Scientist: The target is a bacterial thioredoxin family protein: MEIKVCGPGCAKCHEAERIVHEAIAESGVQATVEKVTDFNEIAKLGVFSTPAIIIDGQAKCVGKVPSKKDVLGWLK

The starting antibody Fv is: VH: QVQLVQSGAEVKKPGSSVKVSCKASGGSFRRTNISWVRQAPGQGLEWMGGIILIVDEANYAQKFQGRVTITADESTSTAYMELSSLRSEDTAVYYCARNGDGIFGLAFWGQGTLVTVSS VL: DIQMTQSPSSLSASVGDRVTITCRASQSVHKFLNWYQQKPGKAPKLLIYAADRLQSGVPSRFSGSGSGTDFTLTISSLQPEDFATYYCQQHQDGISTFGQGTKVEIK

How does it sit on the target?

Colleague: Every structure and binding outcome here is a computed prediction, not a measurement. Numbering runs sequentially along each chain. Heavy-chain CDR-H2 lies against the target's Ala59, Lys60 and Val62, with a salt bridge to Lys64, while CDR-H3 meets its Phe39, Ala43 and Phe48. The light chain covers target Pro8, Cys10 and Phe39, hydrogen-bonds to Asn40 and the Phe48–Thr50 loop, and forms a salt bridge with Lys12.

Scientist: If heavy-chain N33D were the only difference, would predicted binding remain the same?

Colleague: No, it would increase. In CDR-H1, Asn33 only grazes target Phe48, whereas Asp33 rests against it. The closer fit may help, though it doesn't explain why a charged group suits this spot. Asp33 joins the parent sequence, our best design so far.

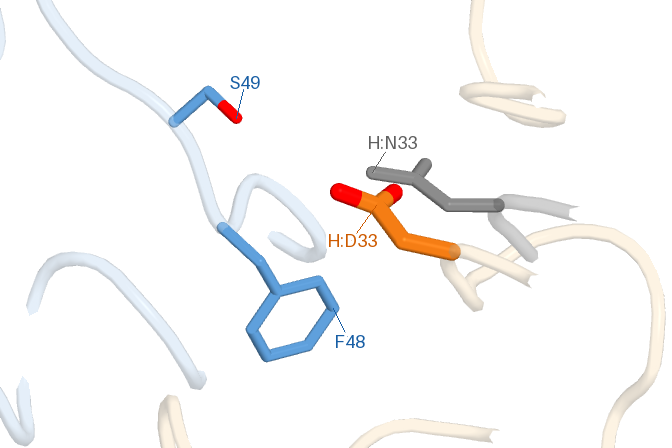
Heavy-chain N33D beside target Phe48 and Ser49, with the old side chain gray, the new one orange and target residues blue. Here and below, any dashes link polar atoms that lie close in one sampled model; the discussion ignores those that don't recur across predictions.

Scientist: Say whether heavy-chain G102F raises predicted binding.

Colleague: It doesn't; binding is about flat. Gly102 in CDR-H3 skims target Asn40 and Ala43, and phenylalanine reaches across Ala43 and Lys44. The ring fits along this helix without a clear benefit, so glycine stays.

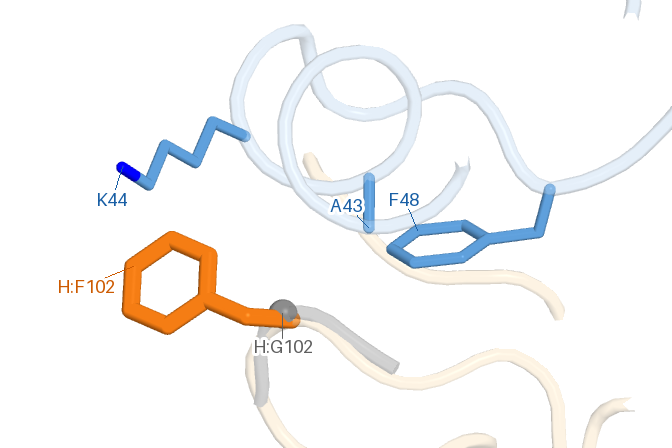
Heavy-chain G102F with target Ala43, Lys44 and Phe48.

Scientist: Give a verdict on heavy-chain I54Y: tighter, looser or the same in the model?

Colleague: Looser. Ile54 in CDR-H2 touches target Gly46 and Ala59. Tyrosine keeps both, adds Val47 and Gln58, and hydrogen-bonds to the backbone of Gly57 and Ala59. Those extra contacts don't account for a loss; perhaps accommodating the large polar ring costs more than it returns.

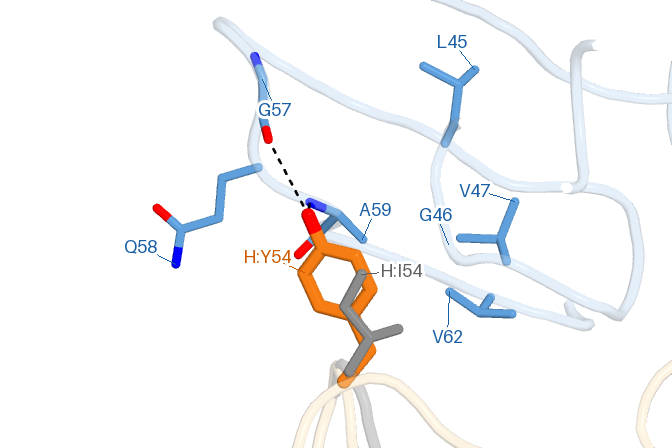
Heavy-chain I54Y among target Gly46, Val47, Gly57, Gln58 and Ala59.

Scientist: What is heavy-chain F104Y expected to do to binding?

Colleague: It leaves binding essentially unchanged. Phe104 in CDR-H3 nestles among target Phe39, Ile42, Ala43 and Phe48. Tyrosine gains a hydrogen bond to the Phe39 backbone but loses Ile42, possibly an even trade. The parent sequence keeps phenylalanine.

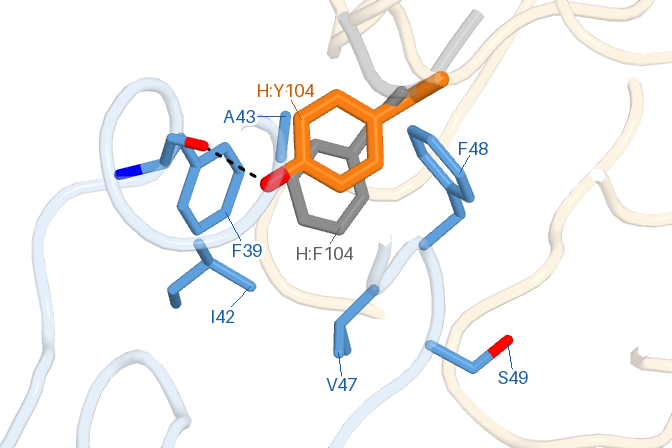
Heavy-chain F104Y against target Phe39, Ile42, Ala43 and Phe48.

Scientist: Does heavy-chain D33N/I52F compromise predicted binding relative to the parent sequence?

Colleague: Yes, it does. The restored Asn33 still lies on target Phe48, and Phe52 in CDR-H2 keeps isoleucine's contact with target Val62 while adding Ser49. Undoing the earlier gain at position 33 could be enough, so this variant can't establish the effect of Phe52.

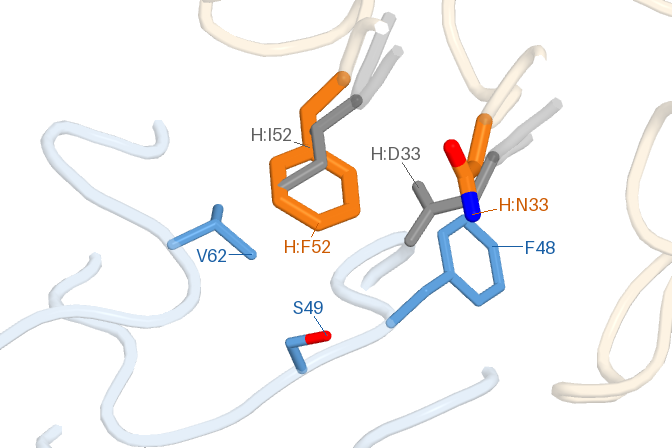
Heavy-chain D33N/I52F near target Phe48, Ser49 and Val62.

Scientist: Choose one label for heavy-chain D33G/light-chain D93E: beneficial, detrimental or neutral.

Colleague: Strongly detrimental, by prediction. Gly33 gives up most of aspartate's contact with target Phe48. In CDR-L3, Glu93 preserves aspartate's salt bridge to target Lys12 and also reaches Cys10. I suspect the missing side chain at 33, but the swaps aren't separated here.

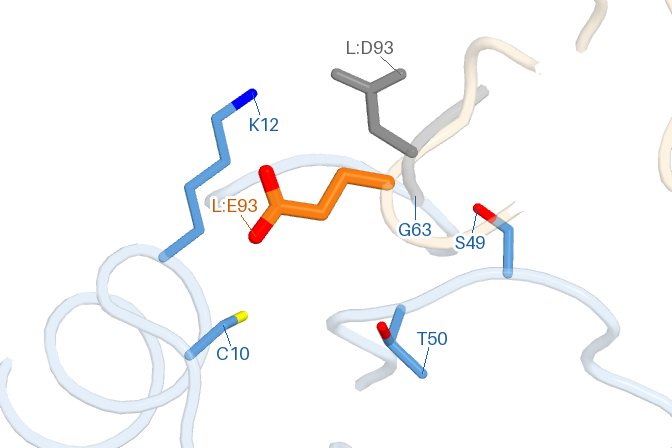
Light-chain D93E with target Cys10 and Lys12.

Scientist: With light-chain Q92I alone, would modelled binding stay the same?

Colleague: Yes, about the same. Gln92 in CDR-L3 only brushes target Thr50 in the current parent's model, while Ile92 hydrogen-bonds to it through its backbone. Any residue can offer backbone atoms, which may explain the tolerance. Glutamine stays.

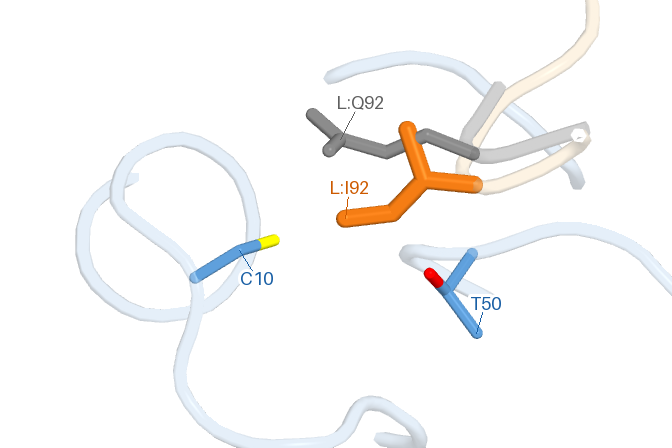
Light-chain Q92I near target Cys10 and Thr50.

Scientist: Does light-chain G94A raise predicted binding?

Colleague: It does. Gly94 in CDR-L3 makes only glancing contact with target Ser49 and Gly63. Alanine settles against Gly63 and forms a backbone-to-backbone hydrogen bond with it, although light-chain His30 loses target Cys10. A target glycine leaves room for a methyl group, and alanine may also steady the binder's loop. Ala94 is carried forward.

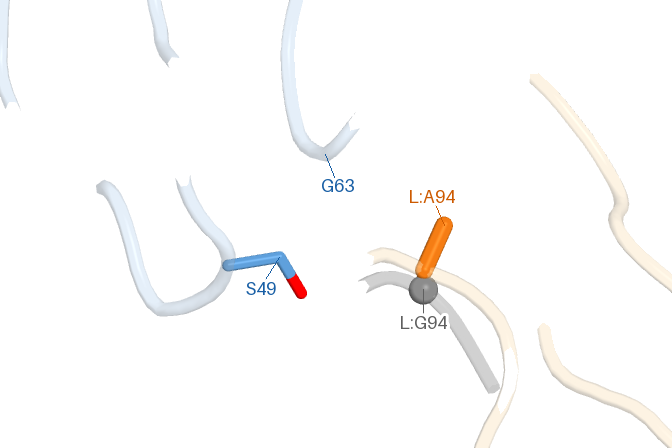
Light-chain G94A beside target Ser49 and Gly63.

Scientist: Is heavy-chain R31L/N99K predicted to bind tighter, looser or the same?

Colleague: Much looser. Arg31 in CDR-H1 hydrogen-bonds to the backbone of target Leu45, which leucine's side chain cannot do. In CDR-H3, Lys99 stays on target Phe48, as asparagine does, and adds a bond to its backbone. Meanwhile, heavy-chain Asp33, Ile54 and Phe104 lose target Phe48, Gly46 and Ile42, respectively. The pair seems to unsettle its neighbors, but neither swap can be singled out.

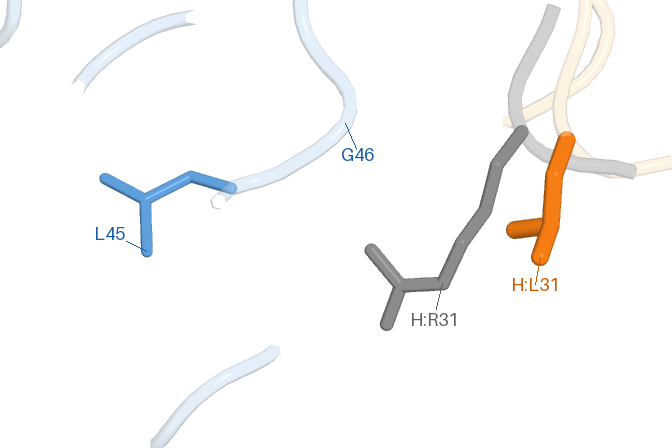
Heavy-chain R31L near target Leu45 and Gly46.

Scientist: Explain what heavy-chain G102F does now that the parent sequence has light-chain Ala94.

Colleague: It leaves predicted binding about unchanged. Where glycine has little contact, the ring again covers target Ala43 and Lys44, and light-chain His30 regains target Cys10. That still brings no clear gain, and the swap isn't kept.

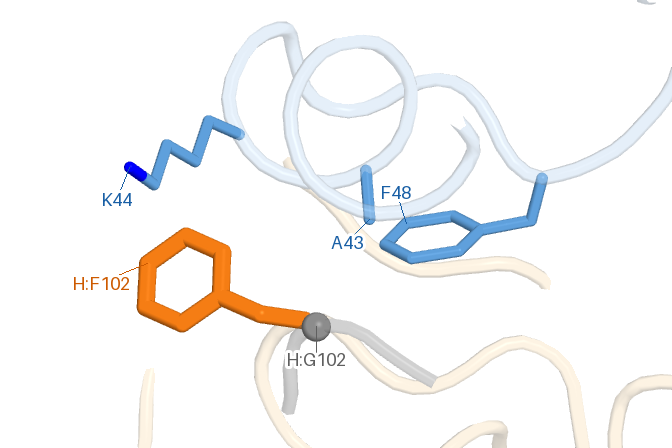
Heavy-chain G102F alongside target Ala43, Lys44 and Phe48.

Scientist: Does heavy-chain I52L compromise binding in the model?

Colleague: Yes, it compromises it. Both side chains lie against target Val62, so the contacts offer no explanation. They are equally large and similarly hydrophobic, which suggests that shape matters: isoleucine branches closer to the backbone and may fit this strand better.

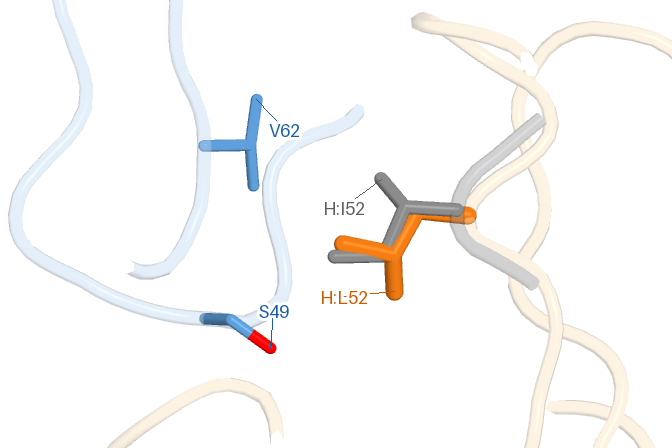
Heavy-chain I52L with target Ser49 and Val62.

Scientist: Is light-chain F32T predicted to be beneficial, detrimental or neutral?

Colleague: Neutral. Phe32 in CDR-L1 spans target Pro8, Phe39 and Thr50, and threonine retains only Phe39. Elsewhere, light-chain Arg53 gains a salt bridge to target Asp38, and light-chain Gln92 a backbone hydrogen bond to Thr50. These may offset the smaller surface. Phe32 stays.

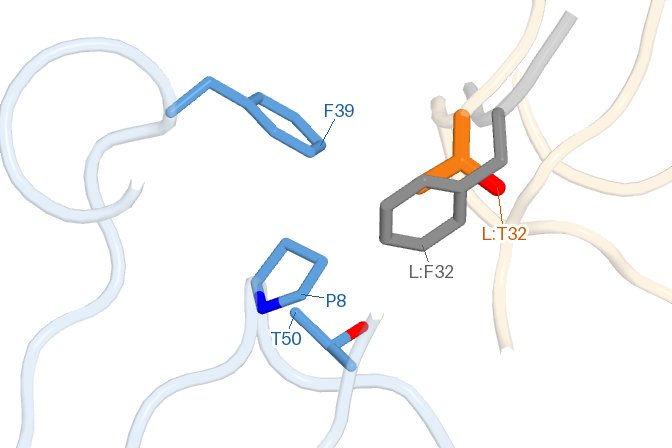
Light-chain F32T facing target Pro8, Phe39 and Thr50.

Scientist: If heavy-chain D33G were the only change, would predicted binding hold?

Colleague: No, it would fall sharply. Without the aspartate side chain, position 33 hardly reaches target Phe48, and heavy-chain Ile54 slips off target Gly46. Glycine may both leave a gap and loosen the loop. This swap could therefore account for the earlier large loss without any harm from light-chain Glu93.

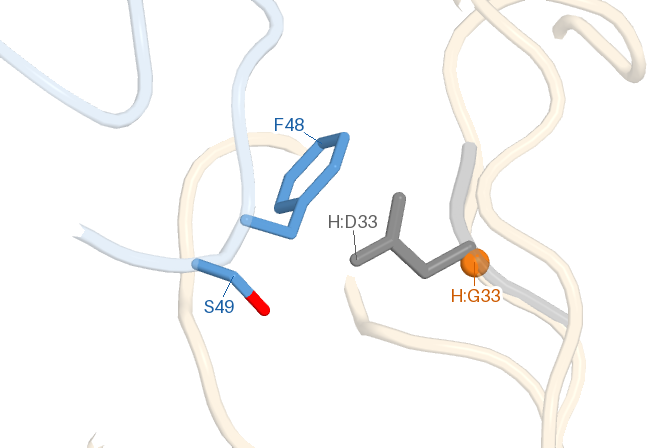
Heavy-chain D33G beside target Phe48 and Ser49.

Scientist: Say whether light-chain F32L raises modelled binding.

Colleague: It doesn't; binding is roughly level. Leucine keeps target Pro8 and Phe39 but lets go of Thr50, while light-chain His91 and Gln92 gain hydrogen bonds to target Ser49 and Thr50. Taken with the threonine variant, this suggests the aromatic ring is dispensable. The parent sequence is unchanged.

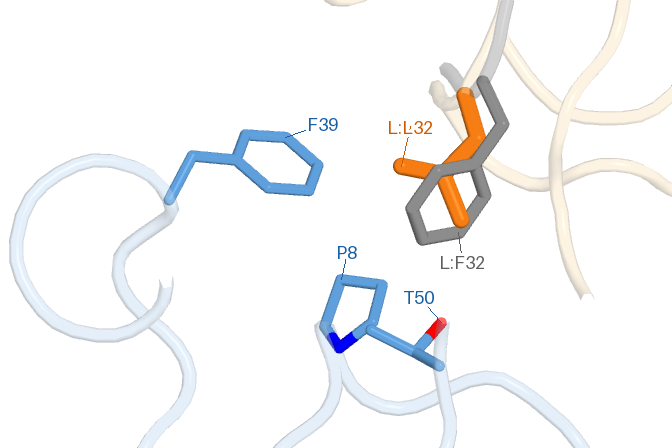
Light-chain F32L facing target Pro8, Phe39 and Thr50.

Scientist: What is the verdict on heavy-chain I52T/light-chain H30D?

Colleague: Looser, in the prediction. Thr52 still meets target Val62, with a smaller, more polar side chain than isoleucine. In CDR-L1, His30 rests on target Pro8, whereas Asp30 leaves it and just grazes Cys10. Either swap could weaken nonpolar packing, and their shares are unknown.

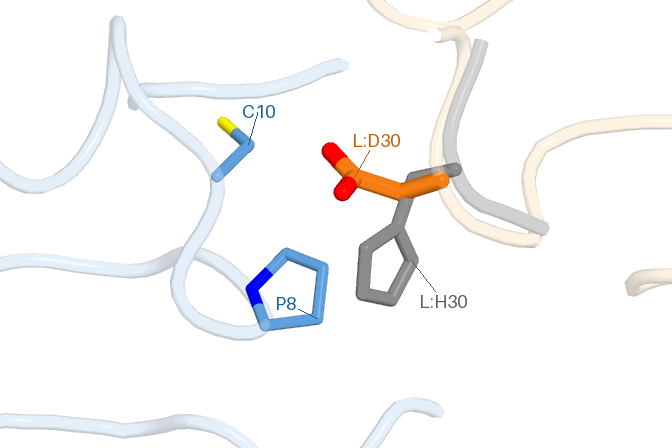
Light-chain H30D near target Pro8 and Cys10.

Scientist: Explain what heavy-chain G102F/F104Y does to predicted binding.

Colleague: It enhances binding. Phe102 lies on target Lys44, which glycine doesn't reach. Tyr104 keeps target Phe39 and Phe48, trades Ile42 for Ala43, and hydrogen-bonds to the backbones of both Phe39 and Ala43. Nearby, heavy-chain Ile54 shifts from target Gly46 to Val62.

Each swap is neutral singly, so Phe102 may help position the tyrosine's hydroxyl against the helix. That is tentative, because the lone F104Y variant lacks light-chain Ala94. Both swaps enter the parent sequence.

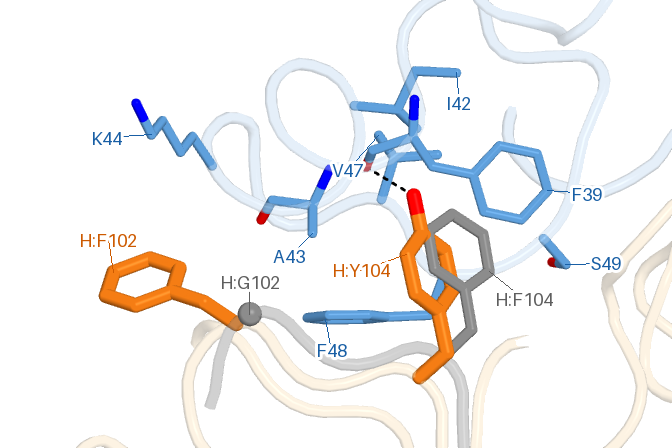
Heavy-chain G102F/F104Y against target Phe39, Ala43, Lys44 and Phe48.

Scientist: Does heavy-chain Y104F/light-chain H91T compromise predicted binding?

Colleague: Yes, it weakens it. Phe104 regains target Ile42 but has no hydroxyl for the bonds to Phe39 and Ala43. In CDR-L3, His91 hydrogen-bonds to the backbone of target Phe48, while the shorter threonine scarcely reaches that loop. Both swaps remove bonds to the target's backbone, so either or both may be responsible.

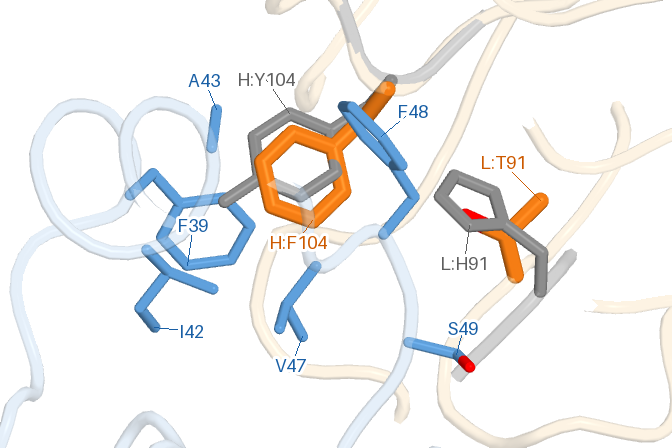
Heavy-chain Y104F/light-chain H91T around target Phe39, Ala43, Phe48 and Ser49.

Scientist: Choose a label for heavy-chain R31W/G100Y: beneficial, detrimental or neutral.

Colleague: Strongly detrimental, as modelled. Trp31, like arginine in this parent, only skims target Leu45, Gly46 and Phe48. Gly100 in CDR-H3 brushes Phe48, while tyrosine finds no stable contact, and heavy-chain Ile54 loses target Val62. These small changes don't explain so large a drop. The bulky rings might distort the loops, or losing arginine might matter.

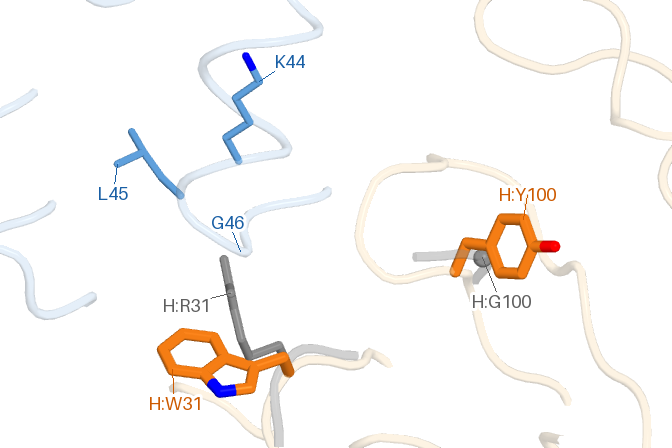
Heavy-chain R31W/G100Y near target Lys44, Leu45 and Gly46.

Scientist: Which design comes out best overall?

Colleague: The one with heavy-chain N33D/G102F/F104Y and light-chain G94A. It is predicted to bind far better than the start, with a confidently modelled interface.

Its sequence is: VH: QVQLVQSGAEVKKPGSSVKVSCKASGGSFRRTDISWVRQAPGQGLEWMGGIILIVDEANYAQKFQGRVTITADESTSTAYMELSSLRSEDTAVYYCARNGDFIYGLAFWGQGTLVTVSS VL: DIQMTQSPSSLSASVGDRVTITCRASQSVHKFLNWYQQKPGKAPKLLIYAADRLQSGVPSRFSGSGSGTDFTLTISSLQPEDFATYYCQQHQDAISTFGQGTKVEIK

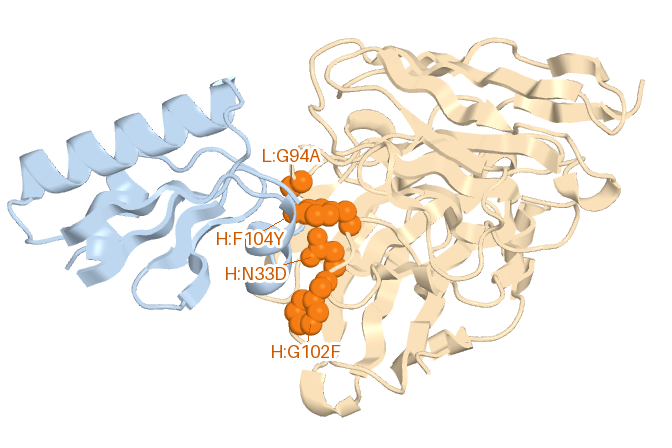
The whole final complex, with the target pale blue, the binder pale orange and side chains that differ from the start as orange spheres.

Scientist: What does this target want from a binder?

Colleague: The predictions favor close fit around target Phe48 and the Phe39–Lys44 helix. On the heavy chain, that means aspartate at 33, and phenylalanine at 102 paired with tyrosine at 104, whose hydroxyl reaches the target's backbone. Against the Ala59–Val62 strand, they favor isoleucine at heavy-chain 52 and 54. On the light chain, they favor a small alanine at 94 against target Gly63, while positions 32 and 92 tolerate the alternatives tried. Salt bridges from heavy-chain Glu57 to target Lys64 and from light-chain Asp93 to Lys12 remain, though their worth isn't isolated.

The predictions argue against heavy-chain glycine at 33 above all, and against leucine at 52 or tyrosine at 54. Heavy-chain Arg31, Asn99 and Gly100 and light-chain His30 and His91 are safest left alone, although the evidence comes only from paired swaps. Extra contacts alone are a poor guide to predicted binding on this surface.